The target is the anti-sigma regulatory factor from Treponema primitia.

Target sequence, possibly a single domain of the protein: MAIVYDSELCLPASLESLDTVMDWVTKKMDHEQCPRKIQNHVAVVTEELFVNICHYAYAAGVGQAVIRLAFKDHSIYMQFEDSGIPFNPLEHSAPDIKVGIEDQQIGGLGIHIVRKWMDSVSYERTGEKNILTLRKSTNPAAEQPGLVVL

Starting minibinder sequence: NEEEEEEEEEIREELKDLKLMRQYLKEMLEEYKKSGDPASKRTIKKIKILLEMIEEDIEEYEEALQ

Backbone model:
């Protein structure tokens, strides 16, 4: 079943847009009263994925990024869309531990965090667009498998 | 008892991963602080938040092993 998104934000894929993206996502999660730990995880993931679009989708210029949100069935659904070159961020290896500050990113750790904290992540290239779709349960108990709860 | 051992092994693997992430981020934080570059301000704040979140997860997993 396809997800019907509640809201959409379309803006330039540039770091100048980052604060607007983060404010928008945070306000939506606050309005839906998502647990604080889940809000923190989603915020980090949002920043990593939006920054990836800014860095890799549009080599010579500035294109658009579209971010969609839905809150349904105790889950947050997110979608990131760009019309840049084909780029699947999920194909990166697990991060090597190394030291470097030549880039404002956290190295290769970003996609590892996305996979660790989101319940599902999928990539599709269709219609000349990169589409990344994510889901996160808003039930904190389901987030940490193997945790013994009494 | 095999199910219990499998759960503990998953928790230990997760703890190992979290502790490696913690060390990596601590080293990164020190490098950004040493550079003194004002452009690093947002990244430093992000790393501090990540470390806080990872410490919380480590505590939860360590409690689960007791």

Nothing here has been measured; every structure and outcome is a computed prediction.

Round 1 puts glutamate in place of the binder's Asp17, a first-helix residue that hydrogen-bonds to the target's His112 and forms a salt bridge with its Lys116. The variant is predicted to be less able to bind, so the starting design remains the current lead. Glu17 keeps the salt bridge but loses the hydrogen bond, which suggests that the shorter acid has the reach to serve both partners.

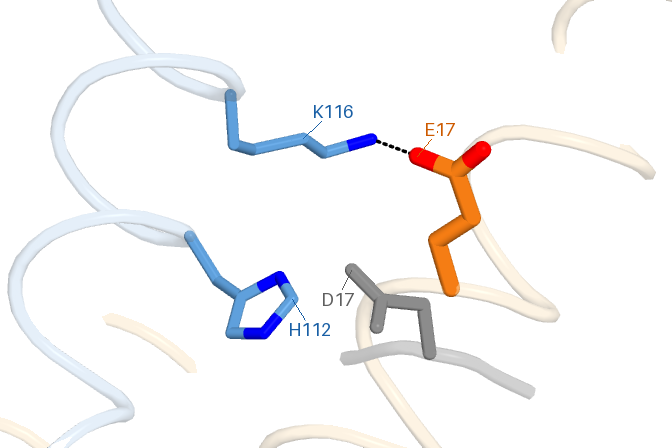
Glutamate in place of Asp17 beside target His112 and Lys116, with the old side chain gray, the new one orange and target residues blue. Each close-up shows one of several predicted models, with close polar atoms joined by dashes; the description keeps to bonds found in a majority of the models.

Round 2 tries leucine in place of Met53, which packs from the binder's second helix against the target's Asn40, His41, Val44 and Trp117. With this mutation, the binder is expected to bind better, and it becomes the current lead. Leu53 retains only Asn40 and Trp117, so added contact does not explain the gain. A less flexible side chain may cost less to hold in position.

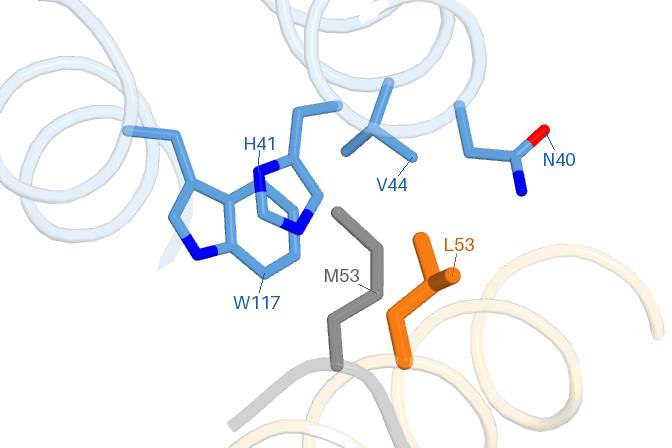
Leucine in place of Met53, with target Asn40, His41, Val44 and Trp117.

Round 3 places leucine at the binder's Glu14, a first-helix salt-bridge partner of target Lys116. The predicted effect is a sharp reduction in binding, and the mutation is dropped. No reliable bound arrangement emerges. Leucine cannot pair with a positive charge, which is a plausible cause.

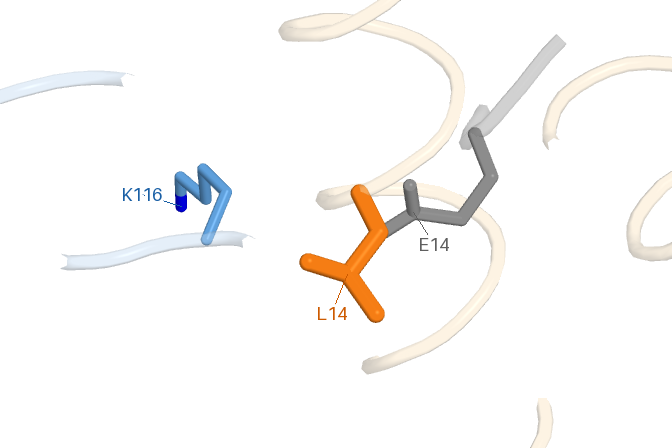
Leucine in place of Glu14, with target Lys116.

Round 4 tests tyrosine in place of the same Glu14, again starting from its salt bridge to target Lys116. With tyrosine installed, the design is modelled as a far inferior binder, and glutamate stays. Tyr14 rests against the target's Pro145 and the binder shifts. Some packing is gained elsewhere, but binder Asp17 loses its bond to target His112, and binder Lys46 its bridge to target Glu47. Both replacements point to a need for negative charge at position 14.

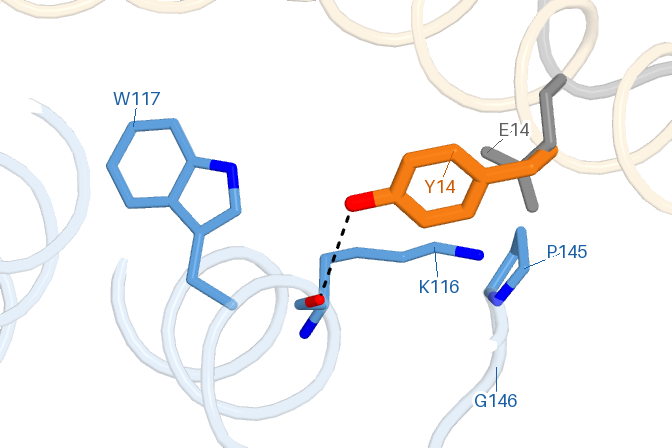
Tyrosine in place of Glu14, with target Lys116, Trp117, Pro145 and Gly146.

Round 5 introduces tryptophan in place of the binder's Leu53, which sits against target Asn40 and Trp117. This variant is predicted to be much less able to bind and is set aside. The complex cannot be modelled with confidence. A site that accepts methionine and leucine probably lacks room for a rigid double ring.

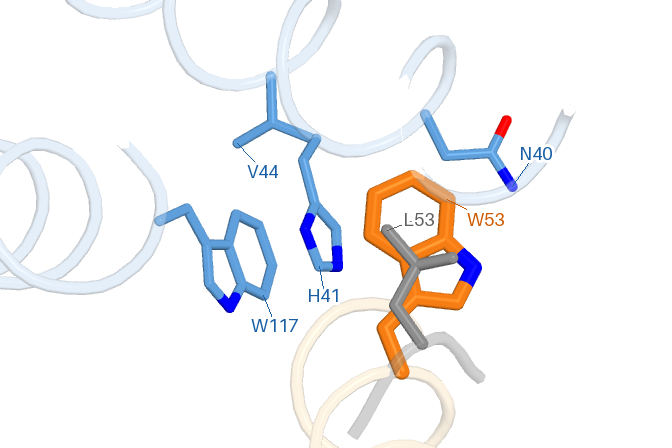
Tryptophan in place of Leu53, with target Asn40, His41, Val44 and Trp117.

Round 6 puts tryptophan in place of the binder's Asp17, the partner of target His112 and Lys116. If this mutation is made, binding is expected to be far worse, so the current lead stands. The binder finds no convincing position on the target. Even glutamate is disfavored here, and tryptophan presumably adds the loss of charge to a poor fit.

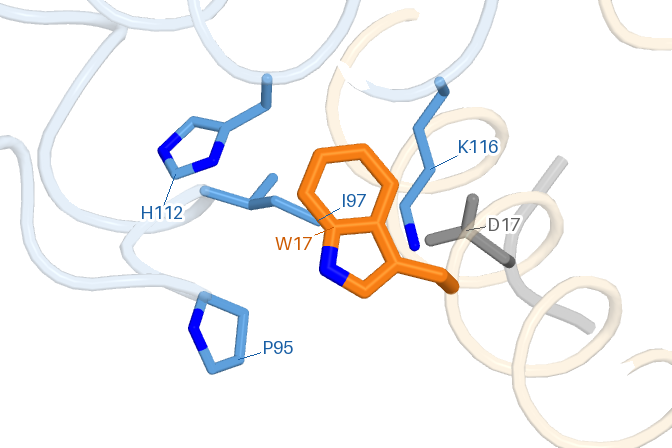
Tryptophan in place of Asp17, with target Pro95, Ile97, His112 and Lys116.

Round 7 tries leucine in place of Met28, on the binder's first helix, which touches Ile106 in a target loop. The mutation leaves predicted binding about as it was and is not carried forward. Leu28 meets the same isoleucine, so either medium-sized hydrophobic side chain appears to serve.

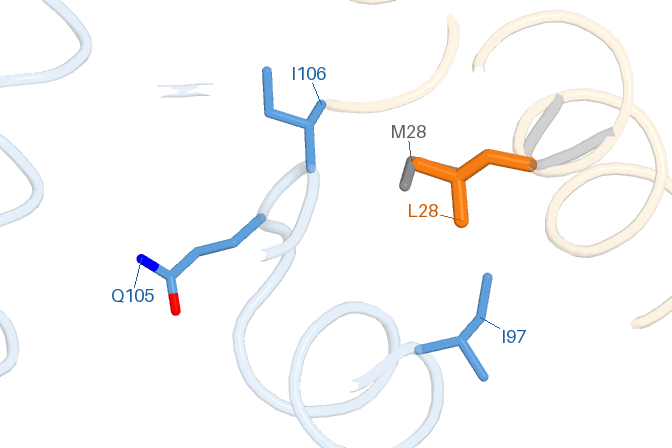
Leucine in place of Met28, with target Ile97, Gln105 and Ile106 and the old binder overlaid on the new pose.

Round 8 installs tyrosine in place of Ile54, a second-helix binder residue that only grazes target Trp117. The result is computed to be a far inferior binder and is discarded. Tyr54 does pack against Trp117, but the binder moves: its Asp17 lets go of target His112 and Lys116, and its Met21 leaves target Ile113. The ring seems to displace the first helix from its anchors, a cost that new packing on target Ile97 and Pro145 does not repay.

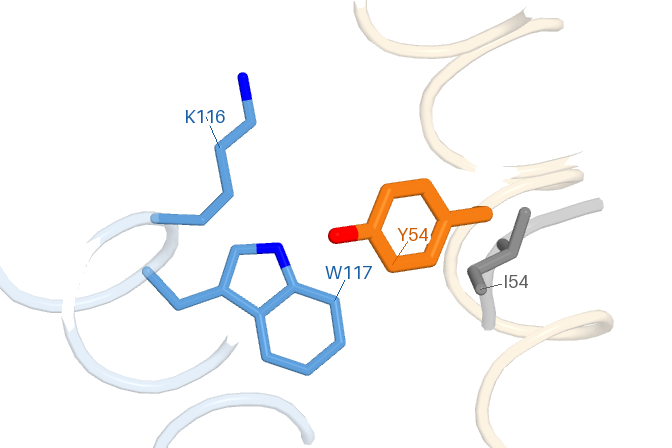
Tyrosine in place of Ile54, with target Lys116 and Trp117.

Round 9 tests methionine in place of Leu50, which reaches from the binder's second helix to the target's hydrophobic Val44, Ile106, Ile113 and Trp117. The variant is predicted to be about as able to bind, and the current lead is unchanged. Met50 keeps these partners except Trp117. Binder Tyr24 picks up contacts with target Pro95 and Asp96, while binder Lys46 loses its bridge to target Glu47, so gains and losses may cancel.

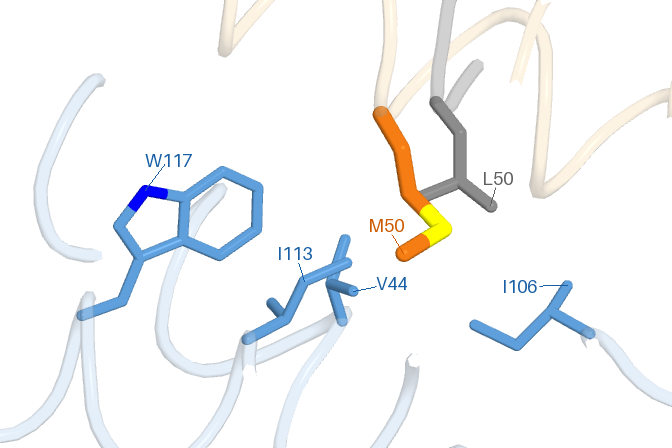
Methionine in place of Leu50, with target Val44, Ile106, Ile113 and Trp117.

Round 10 puts arginine in place of Glu3, near the start of the binder's first helix and without a lasting target contact. The binder is expected to bind about equally well, and the mutation is not kept. Arg3 finds no stable partner either, which probably explains why reversing the charge matters so little.

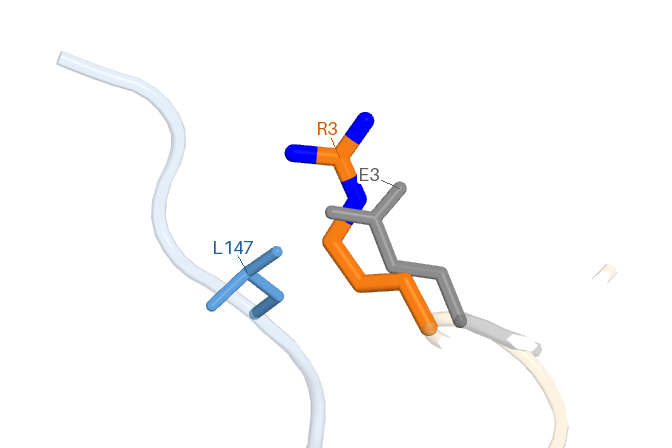
Arginine in place of Glu3, with target Leu147 and the old binder overlaid on the new pose.

Round 11 tries serine in place of the binder's second-helix Arg42, which in the current lead only brushes the target's Leu18 and Glu47. Predicted binding stays roughly where it was, and arginine is retained. Ser42 makes no consistent contact, suggesting that the long side chain contributes little in this design.

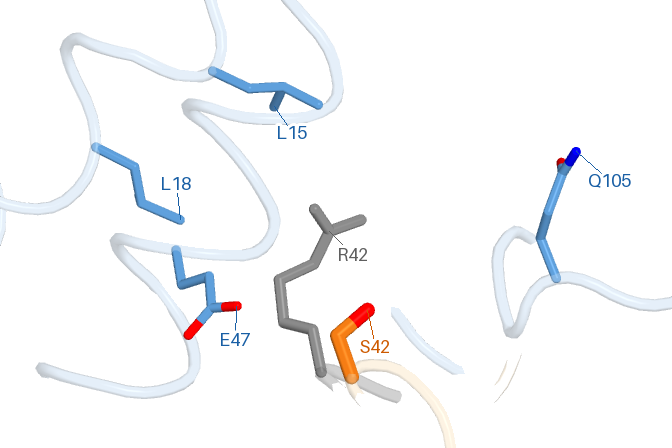
Serine in place of Arg42, with target Leu15, Leu18, Glu47 and Gln105.

Round 12 introduces glutamine in place of Glu7, a first-helix binder residue with no regular target partner. With glutamine installed, the design is modelled as an essentially equivalent binder and is not adopted. Gln7 lightly touches Leu147 and Leu150 at the target's C-terminus, apparently too loosely to matter.

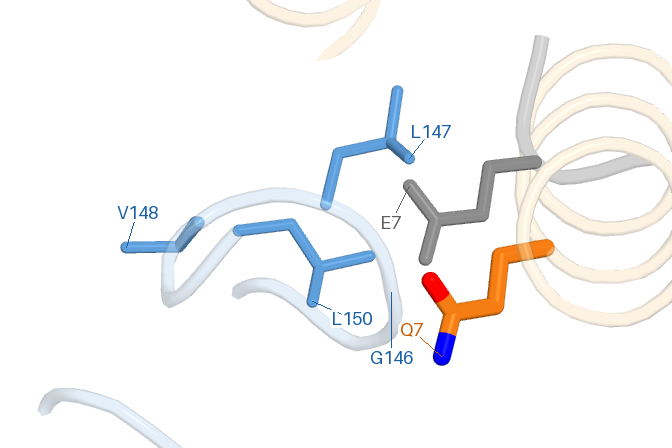
Glutamine in place of Glu7, with target Gly146, Leu147, Val148 and Leu150.

Round 13 puts isoleucine in place of the binder's Leu50, which contacts target Val44, Ile106, Ile113 and Trp117. This variant is predicted to be better able to bind and becomes the current lead. Ile50 keeps just Val44 and Ile113, while binder Thr43 gains a hydrogen bond to the backbone of target Gln104. Branching closer to the backbone may seat the helix differently from leucine or methionine and allow that bond.

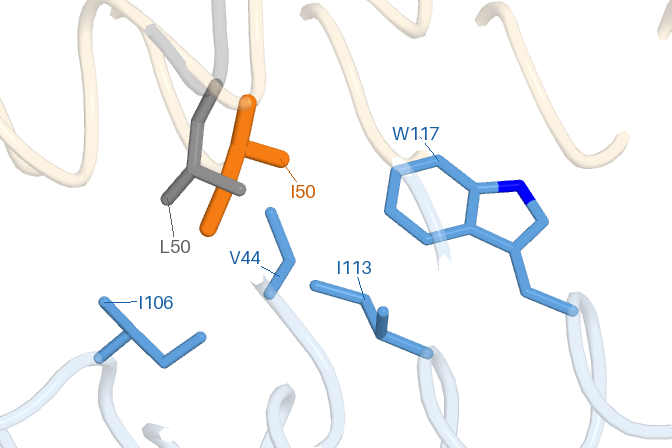
Isoleucine in place of Leu50, with target Val44, Ile106, Ile113 and Trp117.

Round 14 combines leucine in place of Ile54 with glycine in place of Asp57, both on the binder's second helix. Ile54 skims target Trp117, while Asp57 hydrogen-bonds to it and forms a salt bridge with target Lys37. If both mutations are made, binding is expected to be far worse, and neither is kept. Neither new residue holds a target contact, and binder Thr43 loses its bond to target Gln104. The missing acid and glycine's tendency to loosen helices are plausible causes, but the two mutations' effects cannot be separated.

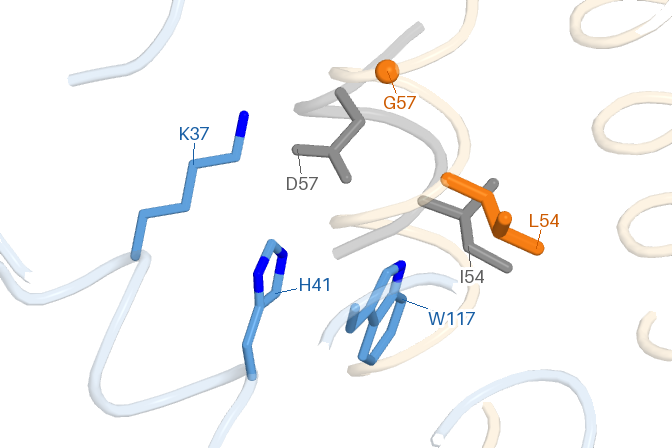
Glycine in place of Asp57 and leucine in place of Ile54, with target Lys37, His41 and Trp117.

Round 15 pairs glutamine in place of the binder's Glu14, which bridges to target Lys116, with tryptophan in place of its Ile54, at the edge of target Trp117. Together they sharply reduce predicted binding and are dropped. Gln14 only grazes target Lys116 and Val148, and Trp54 packs against target Lys116 and Trp117. The binder shifts, and its Asp17 and Met21 lose the same contacts as in round 8. Lost charge at 14 and added bulk at 54 each echo earlier rounds, so either or both could be responsible.

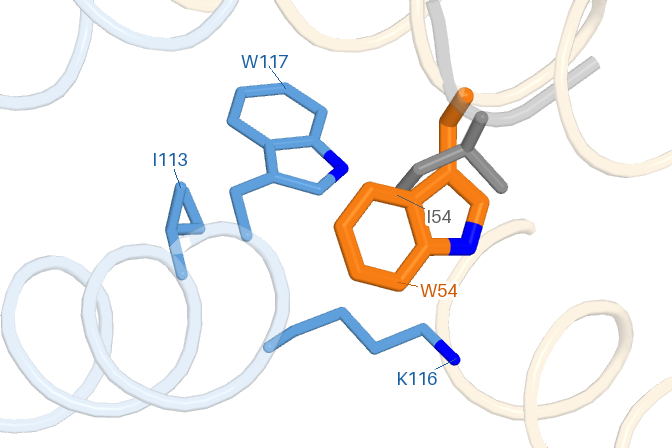
Tryptophan in place of Ile54, with target Ile113, Lys116 and Trp117.

Round 16 brings methionine in place of the binder's Tyr24 and histidine in place of its Lys46. In the current lead, first-helix Tyr24 has no persistent target contact, while second-helix Lys46 forms salt bridges with target Glu47 and Glu48. With both installed, the design is predicted to be a superior binder and becomes the current lead. Met24 packs against target Ile97 and Leu109. His46 lies against target Val44, Glu47 and Glu48, and hydrogen-bonds to Glu48. Binder Arg42 gains contact with target Val51 but loses a bridge to target Asp19. The added packing may outweigh the lost salt bridges, though neither mutation can be credited alone.

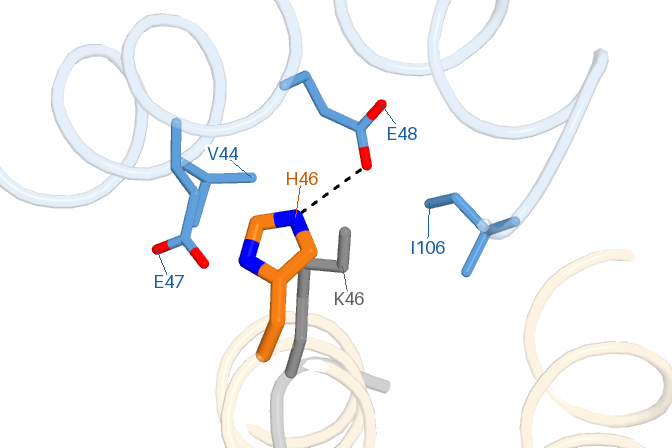
Histidine in place of Lys46, with target Val44, Glu47, Glu48 and Ile106.

The best design overall carries Met24, His46, Ile50 and Leu53. It is predicted to bind far better than the starting design, with a confidently modelled interface.

Final sequence: NEEEEEEEEEIREELKDLKLMRQMLKEMLEEYKKSGDPASKRTIKHIKIILELIEEDIEEYEEALQ

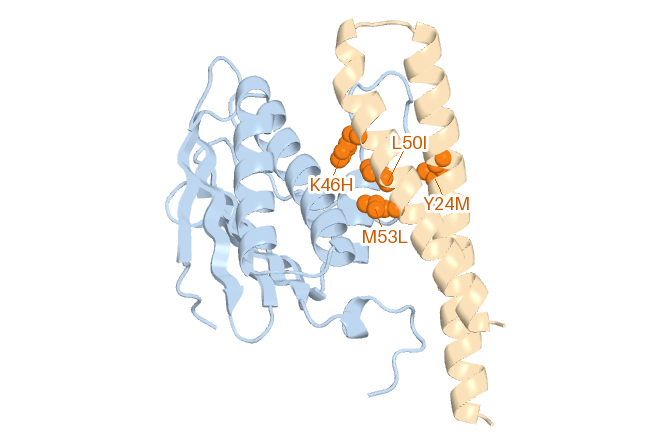
The final complex, with the target pale blue, the binder pale orange and the side chains that differ from the start as orange spheres.

Against this target, the predictions favor acidic anchors around a hydrophobic center. The binder's Glu14 and Asp17 pair with target Lys116, with aspartate at 17 also suiting target His112. On the second helix, binder Asp57 and Glu60 meet target Lys37, although neither is tested alone.

In the center, the predictions favor medium-sized aliphatic side chains: binder Ile50 against target Val44 and Ile113, Leu53 against target Asn40 and Trp117, and methionine or leucine at 28 against target Ile106. The unvaried binder Met21 and Leu25 cover the target helix running from Leu109 to Lys116. Binder Met24 and His46 are favored as a pair, facing the target's Ile97 and Leu109 and its acidic Glu47 and Glu48, respectively. Binder positions 3, 7 and 42 tolerate the mutations tried.

The predictions disfavor removing the charge at binder position 14, lengthening or replacing Asp17, putting large aromatic rings at 53 or 54, and combining Gly57 with Leu54. A new contact appears to be worth little if it pulls the binder off its anchors at target His112 and Lys116.